The target, a YdhG-like domain-containing protein: MASTPKKPKKLTGHEQVVAYLDNLESPLKHVVEEIRTIILNADGRLTEHIKWNAPSFCLHGDDRITFNLHGKGAVRLVFHRGAKVKGQPAQERLFEDATGLLDWVANDRATVVFQDMNDVEQKRDKLKKAVVKWLEVTSPE

The starting design, a 63-residue minibinder: MSEAEREFRRDLREFLRELRRWAALQIELFDGGPTEEFRRELGDNVRQEFREFMEEQEAKRRQ

Here is the predicted structure of the unmutated complex.
Amino acid sequence: MASTPKKPKKLTGHEQVVAYLDNLESPLKHVVEEIRTIILNADGRLTEHIKWNAPSFCLHGDDRITFNLHGKGAVRLVFHRGAKVKGQPAQERLFEDATGLLDWVANDRATVVFQDMNDVEQKRDKLKKAVVKWLEVTSPE
Amino acid sequence: MSEAEREFRRDLREFLRELRRWAALQIELFDGGPTEEFRRELGDNVRQEFREFMEEQEAKRRQ
């Protein structure tokens, strides 16, 4: 019976993000942390993990909103449909963004940029609305 | 070819499709930061994804 060694369990997605943030050396770390809180609070169905060296938020196991922390001047979010999407490319934007917050770079991809905490506070309500709407229109159901 | 080989080929095609989509997200978000840092990070991410893919394939072969 002693001959069944199991590998240590992998970190959960939540544990991955916590470890990532603990080791993050950025003057914008508090900005990332607050945006993460806003996103997680917008929809209780979201899970999180580290994907491509950044925190990413998933709905039903598929990535939907991902940080881009490349560079040092700002915090960026990408709203997208993840890597598992199949079928024909979207022929038009997924929806009309009433908040005006999203900068669309494709019919199914948009970005938001945050410079500092003041920027987060000014955009807080719009960000929450954008997250809710994005998840609604990209739900696999 | 064996069923295991057919499954590996299917998994590999899917992995490459997903890798392309993730890489495109990185490229699209490049905003003029250091080009060498970007290339290094992209390369590191690609290598890490492939390592994880192969580890999953090894796990499948064991059980």
């Amino acid at each position: 019976m002693a001959s069944t060694p199991k590998k240590p369990k992998k970190l959960t997605g939540h544990e991955q993000v916590v470890a990532y943030l603990d080791n993050l050396e950025s003057p914008l770390k508090h900005v990332v942390e607050e945006i993460r809180t806003i996103i997680l609070n917008a929809d209780g169905r979201l899970t999180e993990h580290i994907k491509w060296n950044a925190p990413s938020f998933c709905l039903h196991g598929d990535d939907r909103i991902t940080f881009n922390l490349h560079g040092k001047g700002a915090v960026r979010l990408v709203f997208h449909r993840g890597a598992k999407v199949k079928g024909q490319p979207a022929q038009e934007r997924l929806f009309e963004d009433a908040t005006g917050l999203l900068d669309w770079v494709a019919n199914d991809r948009a970005t938001v940029v945050f410079q500092d905490m003041n920027d987060v506070e000014q955009k807080r309500d719009k960000l929450k609305k954008a997250v809710v709407k994005w998840l609604e229109v990209t739900s696999p159901e | 070819m064996s069923e295991a080989e057919r499954e590996f080929r299917r998994d590999l095609r899917e992995f490459l499709r997903e890798l392309r989509r993730w890489a495109a997200l990185q490229i699209e978000l490049f905003d003029g930061g250091p080009t060498e840092e970007f290339r290094r990070e992209l390369g590191d991410n690609v290598r890490q994804e492939f390592r994880e893919f192969m580890e999953e394939q090894e796990a499948k072969r064991r059980q």

The site combined a strand surface bearing V78, H80 and R109 with loops carrying W52, H70 and a basic stretch around K84 and K86. The binder's first helix ran across this surface, and both of its helices met target W52. All structures and changes in binding described here were computed, not measured.

## Design 1: G33P

G33P, in the loop between the binder's helices, weakened predicted binding. The glycine had no lasting contact with the target, yet the proline variant could not be placed reliably. Proline's restricted backbone may have distorted the turn.

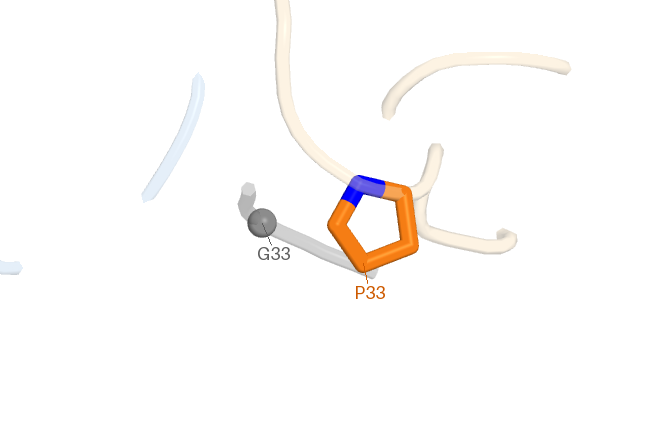
G33P overlaid on the earlier pose, with the old residue gray and the new orange; target residues, blue in other close-ups, are too distant to appear. The close-ups each come from a single predicted structure, whose polar contacts are dashed; only those that persist from model to model count as bonds in the text.

## Design 2: L42V

Computed binding went down with L42V in the second helix. Leucine had rested against target W52, and the variant had no dependable pose. Valine is shorter and less suited to a helix, and either property could have mattered.

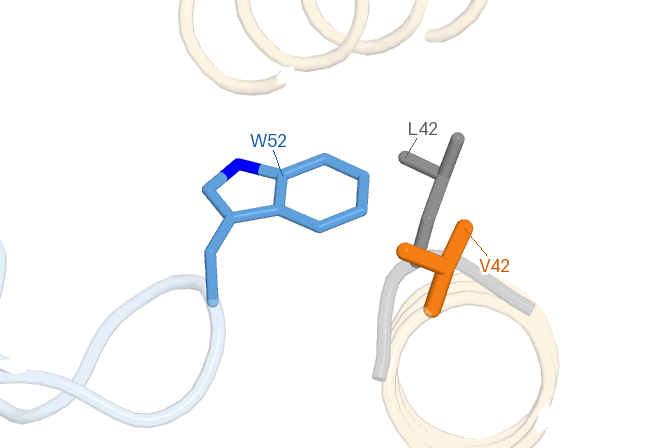
L42V beside target W52.

## Design 3: W22M

The calculation disfavored W22M in the first helix. The tryptophan had lain among target K51, W52, D63, H80 and A83. Methionine left the binder's placement uncertain, probably because a thin, flexible chain could not fill in for a broad ring.

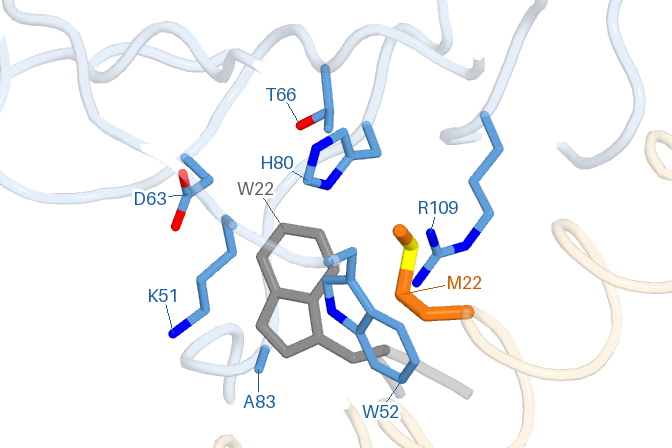
W22M among target K51, W52, D63, H80 and A83.

## Design 4: N45S

The predicted effect of N45S, in the second helix, was negative. Asparagine had leaned on target W52, and no clear pose emerged with serine, which is also polar but may have been too short to reach.

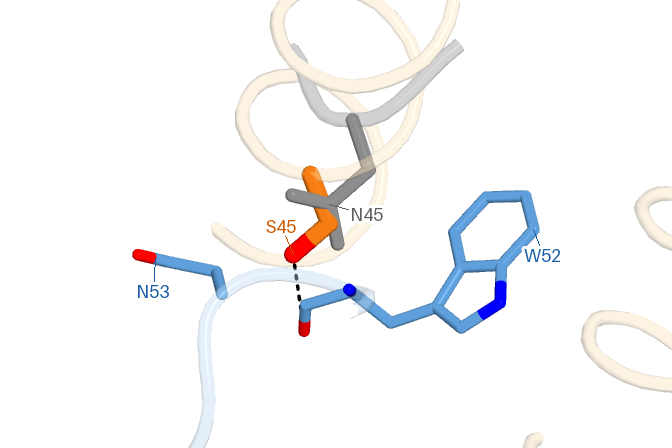
N45S with target W52 and N53.

## Design 5: E49L

Predicted binding was weaker with E49L, farther along the second helix. Glutamate had formed a salt bridge with target K51 while touching and hydrogen-bonding to W52. Leucine can supply neither polar interaction, a likely reason the complex became uncertain.

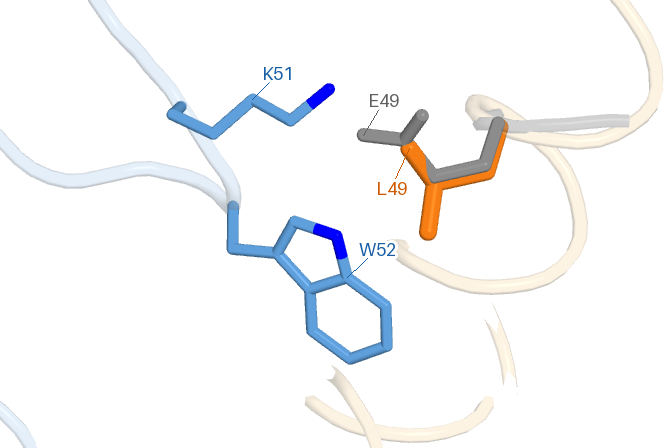
E49L overlaid on the earlier pose, near target K51 and W52.

## Design 6: E28K

With E28K, late in the first helix, computed binding went up sharply. Glutamate had formed a salt bridge with target R109, whereas lysine found no regular partner, so the local contacts did not explain the gain.

Elsewhere, binder D11 gained a salt bridge to target K86, binder E14 settled against that same lysine, and binder R17 hydrogen-bonded to the backbone of target V85. Binder R21 left target G82, A83 and V85. Removing the original ion pair may have let the helix seat itself better. This design replaced the start as the running best, and E28K was carried forward.

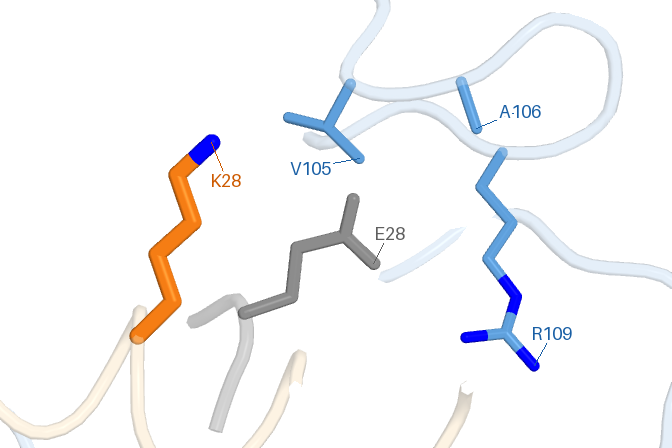
E28K with target V105, A106 and R109.

## Design 7: L25D

L25D, in the first helix, was strongly disfavored by the calculation. Leucine had grazed target V78, V105 and R109. Aspartate made a salt bridge with R109, but the binder moved, and its D11 and E14 lost their bridges to target K86. The new ion pair apparently did not repay those losses or the cost of a charge beside the valines.

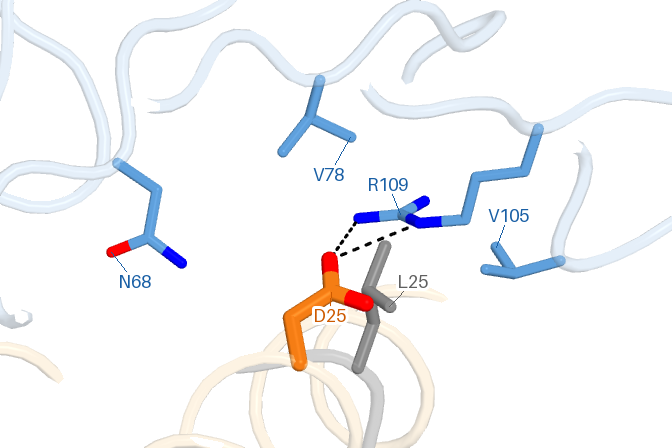
L25D among target N68, V78, V105 and R109.

## Design 8: F30I

The loop swap F30I made predicted binding much weaker. Phenylalanine had only brushed target H70, yet isoleucine gave no reliable pose. So light a contact hardly explained the loss, though the ring may also have supported the binder's own turn.

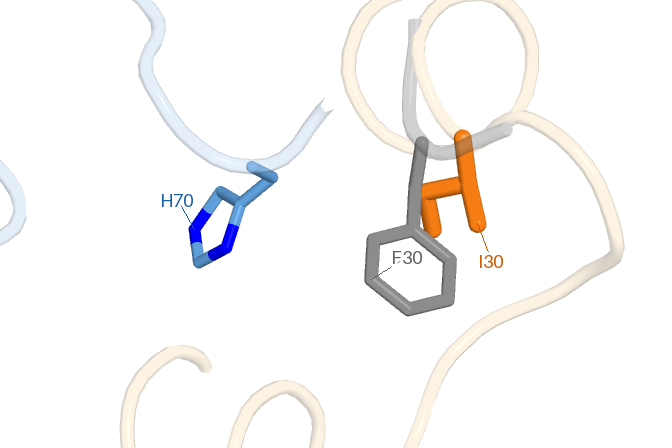
F30I overlaid on the earlier pose, beside target H70.

## Design 9: L25K

L25K had a large negative predicted effect. Leucine's light contact with target V78, V105 and R109 gave way to an ill-defined complex. Lysine could have been repelled by R109, but since aspartate also fared poorly, this partly nonpolar spot seemed unsuited to either charge.

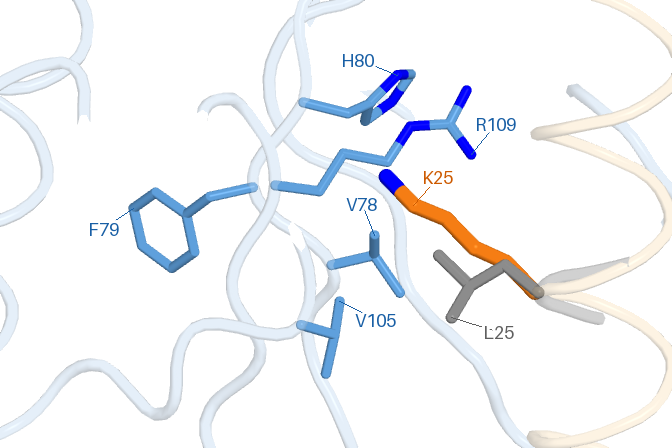
L25K overlaid on the earlier pose, near target V78, H80, V105 and R109.

## Design 10: E18M

Computed binding fell steeply with E18M in the first helix. In the running best, glutamate lay against target A83 and V85 and paired with R109. Methionine offered similar reach without the charge, which may be why the binder found no settled position.

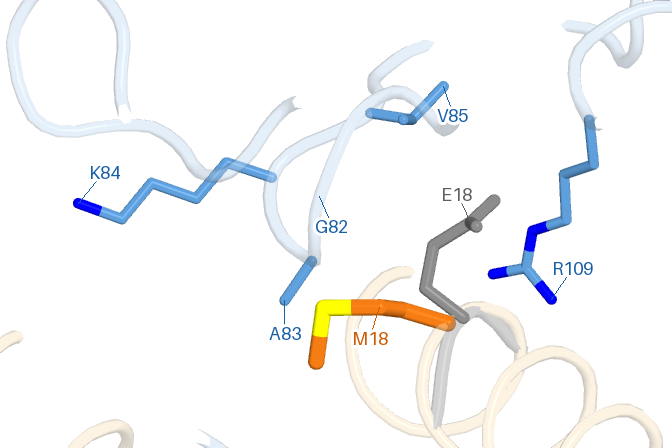
E18M overlaid on the earlier pose, near target A83, V85 and R109.

## Design 11: L25I

Predicted binding was far weaker with L25I. Isoleucine pressed against target V78 and R109, which leucine had only skimmed, and the pose changed. Binder E18 gained a salt bridge to target K51 but approached the like-charged D63, while binder D11 and E14 lost contacts with target K86. As this swap preserved hydrophobicity, shape probably mattered at position 25 too.

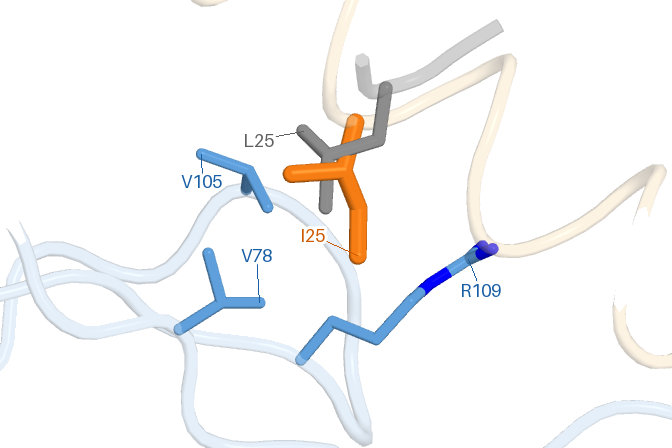
L25I with target V78, V105 and R109.

## Design 12: R21E

The charge reversal R21E, in the first helix, drove computed binding far down. Arginine had paired with target D108 and, despite their like charges, lain against R109 with a backbone hydrogen bond. Glutamate kept only the packing against R109. The binder shifted and lost its salt bridges to target K86, suggesting that arginine had helped hold the helix in register.

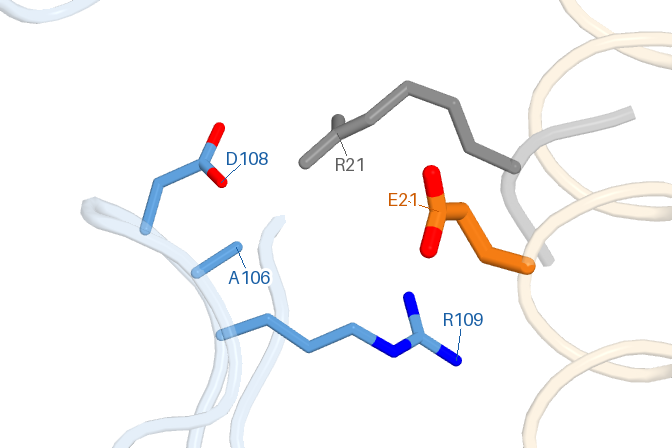
R21E with target A106, D108 and R109.

## Design 13: E18L

The calculation heavily disfavored E18L. No trustworthy pose replaced the one in which glutamate met target A83, V85 and R109. Together with the methionine result, this suggested that nonpolar bulk was a poor substitute for an acid in these basic surroundings.

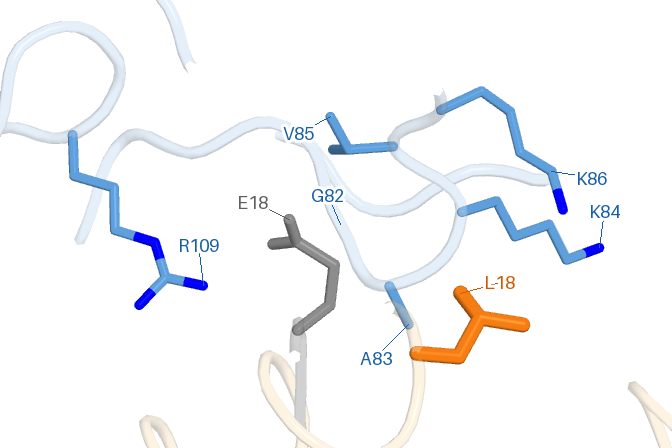
E18L overlaid on the earlier pose, near target A83, K84, V85 and R109.

## Design 14: A23K

For A23K, in the first helix, the predicted effect was strongly negative. Alanine had just reached target W52, while lysine made no persistent contact. Binder L25 drew closer to target V78 and R109, but binder D11 and E14 let go of target K86. The longer side chain may have disturbed how the helix sat.

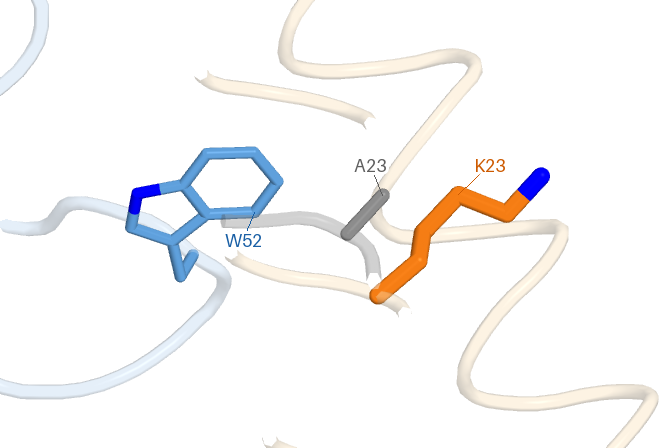
A23K beside target W52.

## Design 15: R21D

R21D left predicted binding much weaker. Aspartate paired with target R109 in place of arginine's bridge to D108. The pose moved, separating binder D11 from target K86 and binder R17 from the backbone of target V85 and G87. Neither acid seemed able to replace arginine's reach and positive charge.

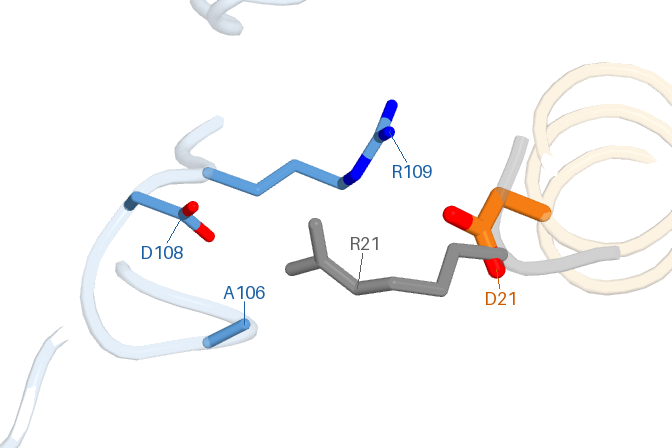
R21D with target A106, D108 and R109.

## Design 16: D31Q

Computed binding dropped a long way with the loop swap D31Q. Aspartate had made glancing contact with target H70, G71 and K72, and glutamine held none of it. The binder's distant salt bridges to target K86 also disappeared. Lost attraction to K72 may have contributed, but the contacts left the size of the effect unexplained.

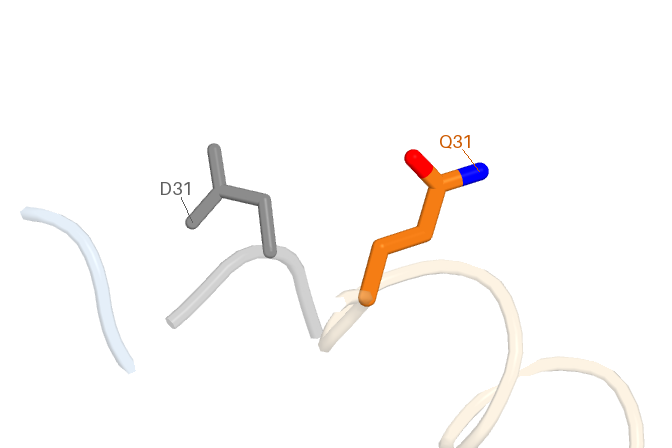
D31Q with the old binder overlaid on the new pose and no target residue near enough to draw.

## Design 17: W22N

W22N greatly weakened predicted binding. In the running best, tryptophan spanned target W52, T66, V78 and H80, and with asparagine the binder could not be positioned with confidence. As with methionine, loss of the large aromatic surface was the likely cause.

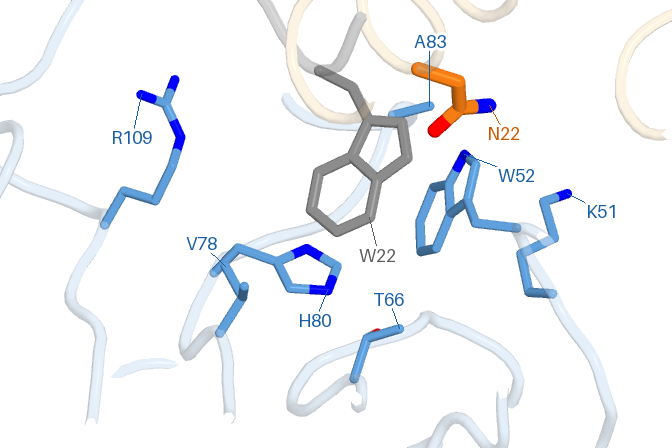
W22N among target W52, T66, V78 and H80.

## Design 18: A23L

A23L was disfavored by a wide margin in the calculation. Leucine lost alanine's faint contact with target W52, and the binder shifted, giving up contacts with target K86 and G87. With both a charged and a nonpolar replacement faring poorly, size seemed to be the constraint.

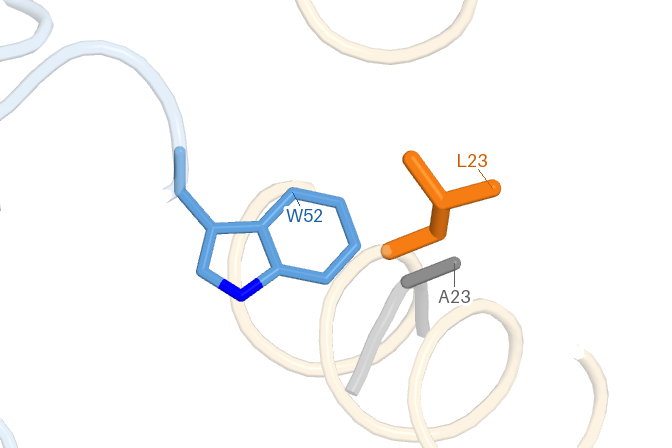
A23L beside target W52.

## Design 19: E14Y

Predicted binding was stronger with E14Y in the first helix. Tyrosine gave up glutamate's salt bridge to target K86, but still lay against that lysine, kept the hydrogen bond to the backbone of target G87, and added packing against G87. The ring's broader cover of the loop may have outweighed losses elsewhere, including the bridge from binder E18 to target R109 and the hydrogen bond from binder R17 to target V85. This design became the running best.

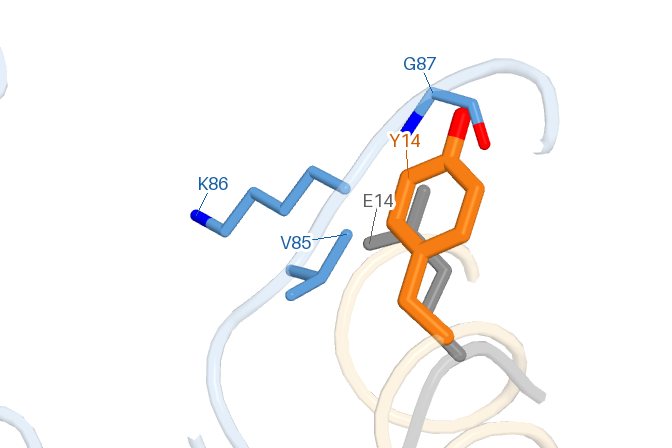
E14Y with target V85, K86 and G87.

## What the predictions favored

The best design overall was E14Y/E28K, with a confidently modelled interface and far stronger predicted binding than the start: MSEAEREFRRDLRYFLRELRRWAALQIKLFDGGPTEEFRRELGDNVRQEFREFMEEQEAKRRQ

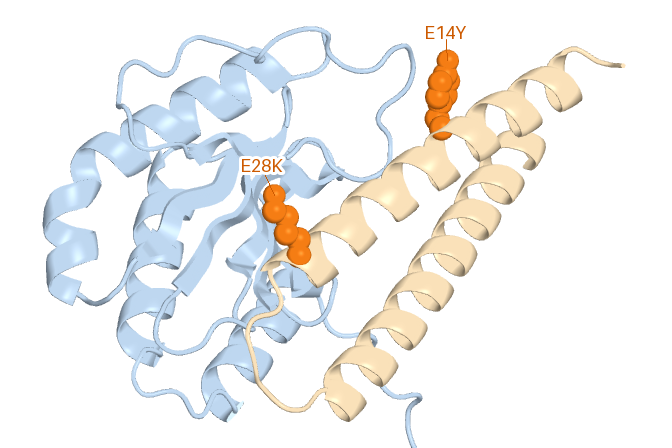
The final complex, with the target pale blue, the binder pale orange and the side chains changed by E14Y/E28K as orange spheres.

The predictions favored surrounding target W52 with binder L19, W22, Q26, L42, N45, V46 and E49. Where tested, this meant a large aromatic at position 22, leucine over valine at 42, asparagine over serine at 45, and an acid at 49 to pair with target K51.

Along the first helix, they favored tyrosine at 14 against the target's K86–G87 loop, glutamate at 18, arginine at 21 facing target D108, a small residue at 23, leucine at 25, and lysine over glutamate at 28. Binder D11 and R17 also held that target loop, though neither was varied. The binder's own loop did best with F30, D31 and G33 intact.

They disfavored nonpolar swaps at binder positions 18 and 49, acids at 21, smaller residues at 22, bulk at 23, and charge or β-branching at 25. A salt bridge to target R109 was a poor guide on its own: designs that gained one while loosening their hold on the target's K86 loop had much weaker predicted binding.